Methylated-DNA--protein-cysteine methyltransferase, here from a Terrabacteria group organism, repairs DNA by removing methyl groups from guanine. The site considered comprises a strand and loop near its N-terminus, a second loop and parts of two helices.

Target sequence: MAVGYFASPIGLLEVRGDRDEVTSIRFVARAEEAADTAADAVHICLRQLEEYFQGKRTAFQVPLKRTGTPFQRQVWSRVETVPFGRTAVYRDIAASLGRAGAVRAVGSANGQNRFAIVIPCHRIIGSDGSLRGYAWELWRKEWLLDHERRVTGSFLS

Starting nanobody: EVQLVESGGGVVQPGGSLRLSCAASGFTFRLYVLYWYRQAAGIERELIASISTGGTTGYVDSVKGRFTISRDNSENTMYLQMNSLRAEDTGLYYCTAVKNGITSRTREVRMYWGQGTLVTVSS

Predicted structure:
Amino acid sequence: MAVGYFASPIGLLEVRGDRDEVTSIRFVARAEEAADTAADAVHICLRQLEEYFQGKRTAFQVPLKRTGTPFQRQVWSRVETVPFGRTAVYRDIAASLGRAGAVRAVGSANGQNRFAIVIPCHRIIGSDGSLRGYAWELWRKEWLLDHERRVTGSFLS
Amino acid sequence: EVQLVESGGGVVQPGGSLRLSCAASGFTFRLYVLYWYRQAAGIERELIASISTGGTTGYVDSVKGRFTISRDNSENTMYLQMNSLRAEDTGLYYCTAVKNGITSRTREVRMYWGQGTLVTVSS
């Protein structure tokens, strides 16, 4: 298992994985030491995260090890369809899965995301426009949304 | 030898201001992303402000609009201007420096920490 770090404007991002797949992306307070292993997928992810924060990348091509319950995977798959600079509401995610009564469960699955930014759970908001929650604190969610709006605005100018 | 030395902490009344400094040596300062962390008694350290190599900043909600992070690469120094201080800002303030990339060596230090400077906000 390899581990790498990207120091982002909103905190240290830890990327874990192996030669083939990334297994986690999360914000951490401290860097850890790790044993040497093959790390191709981690290197790809770190480069793409750097490009994202530079405003040069709006979509990710990172090989992720997709785990979780069938319901979690369904939620995360729908979350991945929300484009850079756009948002979706929790109830619409639930409805698109045929689970209109499961908005709270969708929110919980969204909060269990293992892959910060690359699976864009920060793009899912309440129908009233409120941010509701984020696995890595609401101020980071707000920052990411503002960043994507700024980058999208620069494309139009 | 790597060193990060914080200074500028002290006792201040609510509403007051302080300017923290973090003097760095032993590494190529301009290549590092810099953070300020804060630790109140009995609580884990929390990130409060960040500044990238290119000058992009980030702040937690509790300090946004009141604190300003900056860096001077010619002096190898980072600053935190703290205005409108509140009792909840009391804590030990650490500067940190992090270089981007993947580590493949268990003893290579990826993240450097200072020893901290104490800020106390009380009447």
């Amino acid at each position: 298992m390899a581990v790498g770090y990207f120091a982002s404007p909103i905190g240290l991002l830890e990327v874990r994985g192996d030669r083939d797949e990334v297994t986690s992306i999360r914000f951490v307070a401290r860097a850890e030491e790790a044993a040497d292993t093959a790390a191709d997928a981690v290197h790809i992810c770190l480069r793409q995260l750097e490009e994202y924060f530079q405003g040069k990348r709006t979509a990710f091509q990172v090989p992720l090890k997709r785990t979780g319950t069938p319901f979690q995977r369904q939620v995360w798959s729908r979350v991945e369809t929300v484009p850079f600079g756009r948002t979706a509401v929790y109830r619409d995610i639930a409805a698109s899965l045929g689970r209109a009564g499961a908005v709270r469960a969708v929110g919980s699955a969204n909060g269990q995301n293992r892959f910060a930014i690359v699976i864009p759970c920060h793009r899912i908001i309440g129908s009233d426009g409120s941010l509701r929650g984020y696995a890595w604190e609401l101020w980071r969610k707000e920052w990411l949304l503002d960043h994507e709006r700024r980058v999208t605005g620069s494309f139009l100018s | 030898e790597v060193q990060l030395v914080e200074s500028g902490g002290g006792v201040v009344q609510p509403g007051g201001s302080l300017r923290l400094s973090c003097a760095a040596s032993g590494f190529t300062f301009r290549l590092y992303v810099l953070y300020w962390y804060r630790q109140a008694a009995g609580i884990e350290r929390e990130l409060i402000a960040s500044i990238s190599t290119g000058g992009t900043t980030g702040y937690v909600d509790s300090v946004k609009g009141r604190f300003t992070i900056s860096r001077d690469n010619s002096e190898n120094t980072m600053y935190l201007q703290m205005n409108s201080l509140r009792a909840e800002d009391t804590g030990l303030y650490y500067c940190t420096a992090v270089k981007n990339g993947i580590t493949s060596r268990t003893r290579e230090v990826r993240m450097y920490w200072g020893q901290g400077t104490l800020v106390t906000v009380s009447s």

Residues are numbered sequentially along each chain, not by an antibody scheme. All structures and changes in binding are computed, not measured. Each variant is compared with the working design, the best so far.

## Variant 1: N100M/T106R

With N100M/T106R, both in CDR3, predicted affinity falls. Binder Asn100 only grazes target Phe6, Ala7 and Glu50, whereas methionine lies against Tyr5 and Phe6. Position 106 stays peripheral. The added packing does not explain the loss, and the starting design is kept.

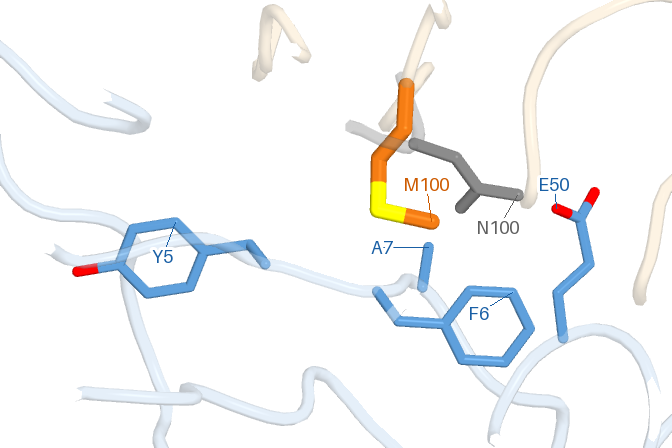
N100M near target Tyr5, Phe6 and Ala7, with the old side chain gray, the new one orange and target residues blue. The close-ups each come from a single predicted structure, whose polar contacts are dashed; only those that persist from model to model count as bonds in the text.

## Variant 2: S50D/T56Y

The CDR2 pair S50D/T56Y is predicted to destabilize the complex greatly. Binder Ser50 and Thr56 both rest on target Pro9, with the serine hydrogen-bonded to its backbone. The variant docks differently, pairing Asp50 with target Arg149 and laying Tyr56 against target Leu131 and Glu142. The original fit probably cannot accommodate the charge, the bulk or both.

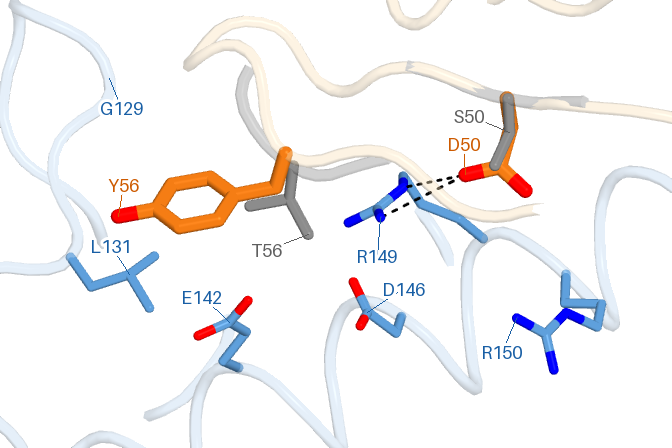
S50D/T56Y near target Leu131, Glu142 and Arg149, with the old binder laid onto the new pose.

## Variant 3: S50Y/G101W

Computed binding goes down sharply with S50Y/G101W, in CDR2 and CDR3. Large rings replace the serine at target Pro9 and a glycine that brushes target Tyr5. No reliable binding geometry emerges, so crowding is only a plausible explanation.

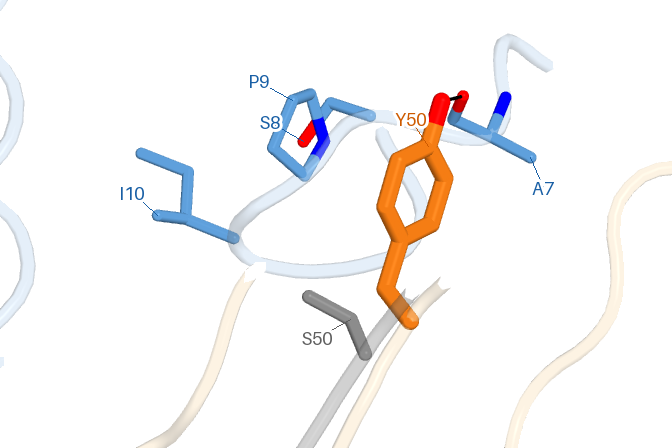
S50Y beside target Ser8, Pro9 and Ile10.

## Variant 4: S50N/N100H

For S50N/N100H, predicted affinity falls steeply, and again the nanobody cannot be placed with confidence. Each replacement of binder Ser50 accompanies a large loss, suggesting that the target's Pro9 loop suits a small hydroxyl side chain, although none is tested alone.

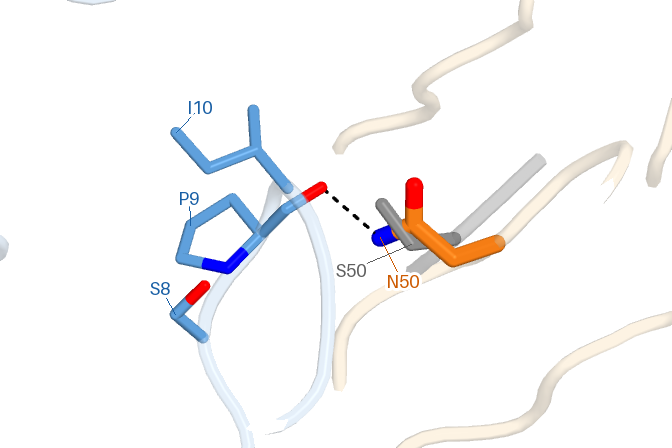
S50N beside target Ser8, Pro9 and Ile10.

## Variant 5: N100T/T106R

N100T/T106R is predicted to stabilize the complex and becomes the working design. Unlike the loosely engaged asparagine, Thr100 fits along target Tyr5, Phe6 and Ala7 and hydrogen-bonds to the Ala7 backbone. Arg106 hardly reaches target Asp36. Elsewhere, binder Arg107 gains a hydrogen bond to the target's Thr37 backbone, and Val109 meets target Ala31.

Variant 1 differs only in having methionine at position 100, so threonine is the preferred of the two, probably because it offers the strand a hydroxyl as well as a packing surface.

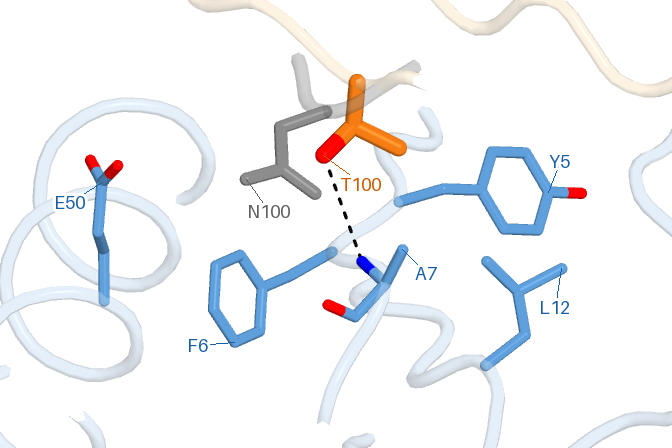
N100T beside target Tyr5, Phe6 and Ala7.

## Variant 6: G101S/R106T

Predicted affinity rises with the CDR3 mutations G101S/R106T, and both are carried forward. The restored Thr106 makes a backbone hydrogen bond to target His43, replacing arginine's marginal contact. Neither glycine nor serine at 101 touches the target steadily. Either mutation might act through the shape of the loop.

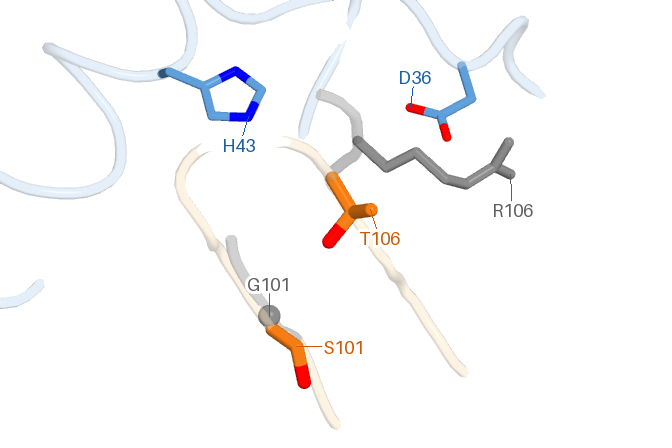
G101S/R106T with target Asp36 and His43.

## Variant 7: T100I/R107Q

When CDR3 takes T100I/R107Q, computed binding goes down. Isoleucine still lies along the target strand but lacks threonine's hydrogen bond to Ala7. Binder Arg107 reaches the target helix at Val42, His43 and Leu46, whereas glutamine sits at target Gly4, Tyr5 and Thr37. Binder Tyr35, Ile102 and Val109 also lose contacts, which a new salt bridge from Arg105 to target Asp40 apparently does not offset.

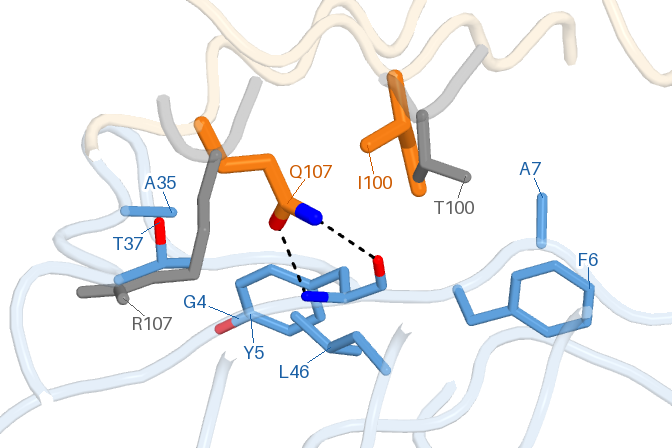
T100I/R107Q among target Tyr5, Ala7, Thr37 and Leu46.

## Variant 8: Y35R/T106Y

Y35R/T106Y, in CDR1 and CDR3, is predicted to destabilize the complex severely. Binder Tyr35 normally covers target Gly11 and hydrogen-bonds to the backbone of Ser8, Gly11 and Leu12. The variant adopts another pose, with Arg35 paired to target Glu142 and Tyr106 skimming target Thr87 instead of bonding to His43. The salt bridge seems a poor substitute for that network.

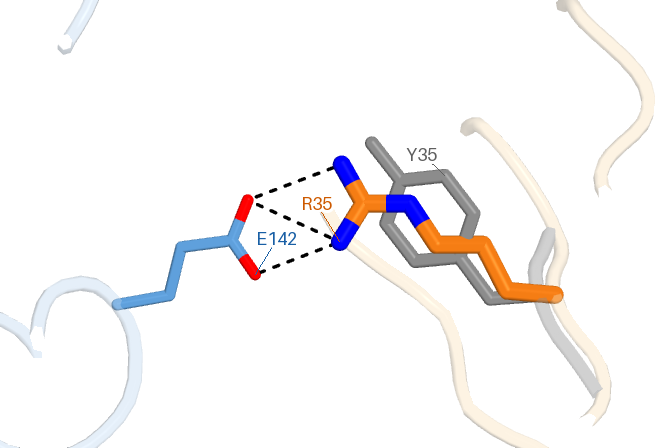
Y35R near target Glu142, with the old binder laid onto the new pose.

## Variant 9: V33L/T103Y

With V33L in CDR1 and T103Y in CDR3, predicted affinity falls markedly. Leucine extends valine's contact with target Ala7 to Ser8, while Tyr103 loses threonine's backbone hydrogen bond to target His43 and finds no stable partner. Crowding at the strand or release from the helix could be responsible.

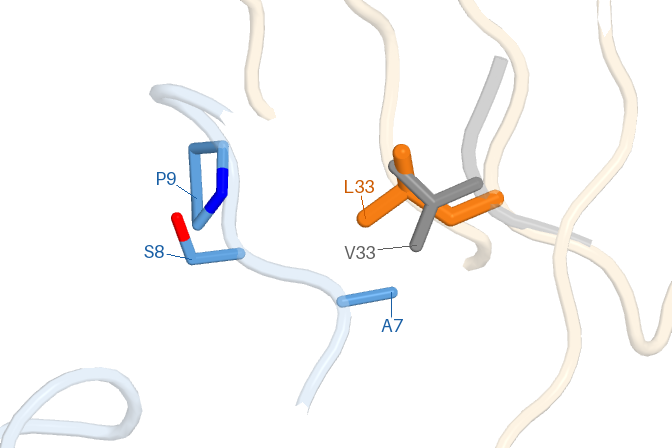
V33L beside target Ala7, Ser8 and Pro9.

## Variant 10: V98I/T103K

Computed binding goes far down for the CDR3 pair V98I/T103K. Isoleucine keeps valine's contact with target Ala7 and adds Leu12. Lys103 gives up the bond to target His43 and sits near the like-charged target Arg47, while binder Lys64 loses its salt bridge to target Glu142. Replacing Thr103 is common to this variant and the previous one, which implicates it without isolating it.

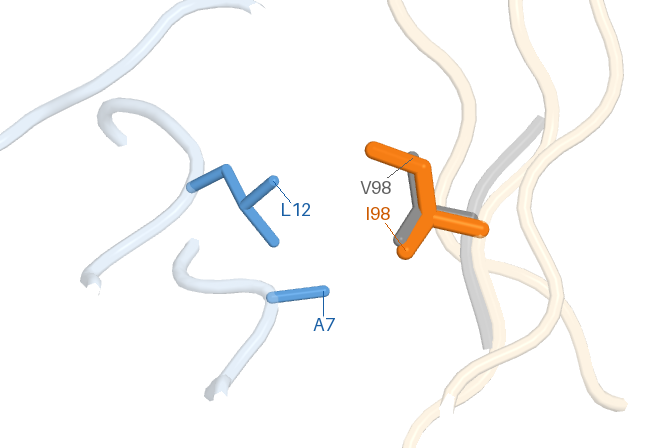
V98I beside target Ala7 and Leu12.

## Variant 11: R107Q/V109F

R107Q/V109F, in CDR3, leaves predicted affinity essentially unchanged and is not adopted. Gln107 loses arginine's hold on target His43 but hydrogen-bonds to the Tyr5 backbone. Phe109 adds target Ala35 to valine's contacts with Tyr5 and Ala31. Since glutamine is tolerated here, T100I may explain the loss in variant 7, unless phenylalanine is compensating.

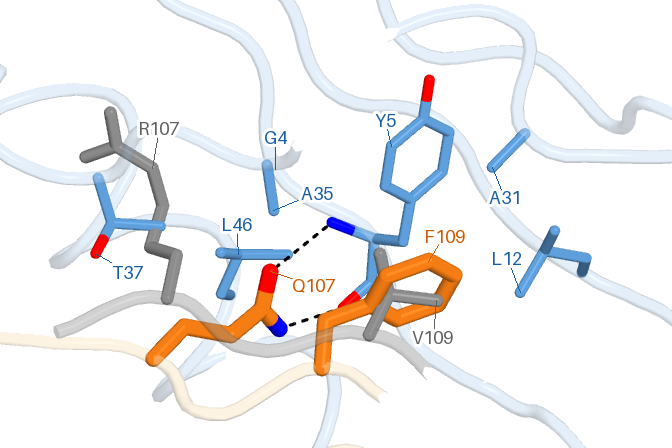
R107Q/V109F among target Tyr5, Ala31, Ala35 and Thr37.

## Variant 12: Y35F/T106D

Predicted affinity falls a long way with Y35F/T106D. Phe35 still covers target Gly11 but, lacking the hydroxyl, makes none of tyrosine's hydrogen bonds. Asp106 loses the link to target His43, and binder Arg107 leaves target Leu46. The missing hydroxyl is a likely cause, though the aspartate may contribute.

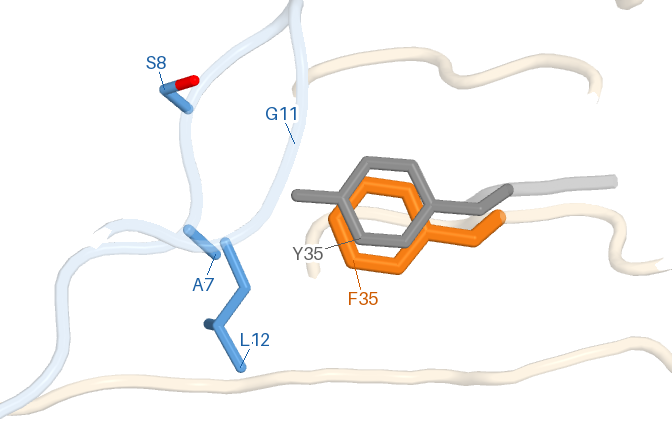
Y35F beside target Ser8, Gly11 and Leu12.

## Variant 13: Y35Q/M111W

Y35Q/M111W is predicted to destabilize the complex strongly. It removes the tyrosine ring from target Gly11 and puts a rigid indole where the flexible CDR3 methionine fits against target Leu12 and Arg30. The modelled placement is too uncertain to reveal new contacts.

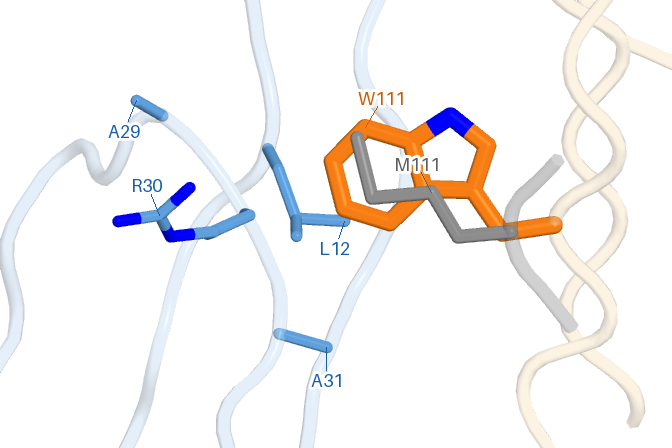
M111W near target Leu12, Arg30 and Ala31.

## Variant 14: S52T/R107Y

Computed binding goes up with S52T/R107Y, and both mutations join the working design. In CDR2, threonine's extra methyl group turns a glancing contact with target Pro9 into packing. Tyr107 gives up arginine's contacts with target Val42 and His43, but lies across Gly4, Tyr5, Thr37 and Leu46 and hydrogen-bonds to the Tyr5 backbone. Closer packing at either position could account for the gain.

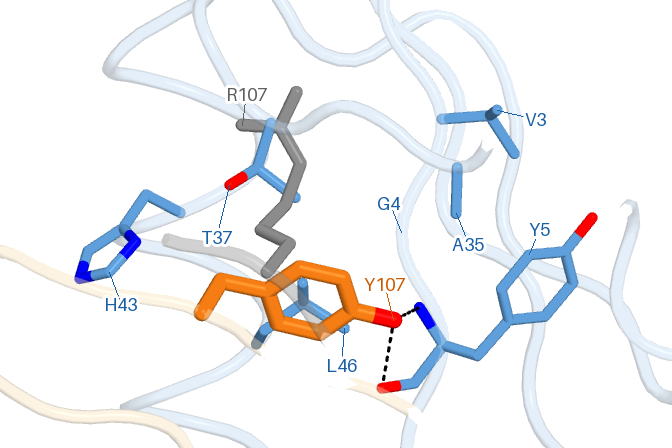
R107Y among target Gly4, Tyr5, Thr37 and Leu46.

## Variant 15: R30S/Y107V

With R30S/Y107V, computed binding stays about level, and the working design stands. Binder position 30, in CDR1, has no lasting target contact in either form. Val107 leaves the strand for target His43 and Leu46. Binder Thr100, Ile102 and Val109 gain packing while Lys64 loses its salt bridge, so the changes may cancel.

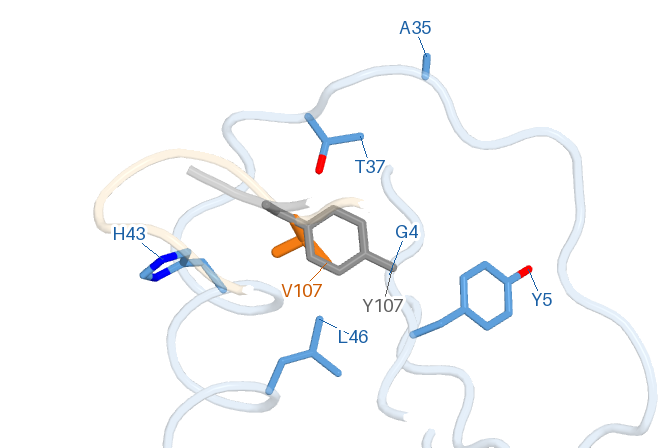
Y107V among target Tyr5, Thr37, His43 and Leu46.

## What the target asks of a binder

The best design is variant 14, which carries S52T/N100T/G101S/R107Y relative to the start. Its predicted affinity is far higher, and its interface is modelled with confidence.

Final sequence: EVQLVESGGGVVQPGGSLRLSCAASGFTFRLYVLYWYRQAAGIERELIASITTGGTTGYVDSVKGRFTISRDNSENTMYLQMNSLRAEDTGLYYCTAVKTSITSRTYEVRMYWGQGTLVTVSS

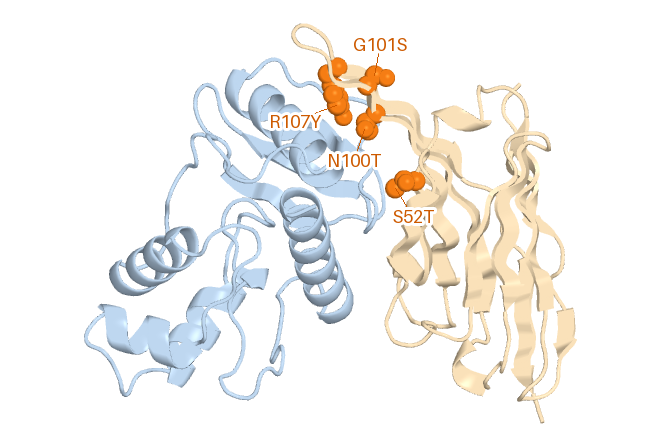
The whole final complex, target pale blue and binder pale orange, with side chains that differ from the start as orange spheres.

The predictions favor a binder that hydrogen-bonds to the target's backbone from Tyr5 to Gly11 while packing closely around it. Hydroxyl-bearing side chains serve this purpose: Tyr35 at target Ser8 and Gly11, a small Ser50 at target Pro9 with Thr52 packing alongside, and Thr100 at target Ala7. They also favor keeping threonine at binder positions 103 and 106, near target His43. Position 107 is more permissive, with tyrosine spanning strand and helix and valine comparable in the pairing tried.

Combinations that put bulk or charge at binder position 50, replace Tyr35 or Thr103, or make position 100 purely hydrophobic all lower predicted affinity and are best avoided. Because every mutation comes paired, these preferences for single positions remain inferences.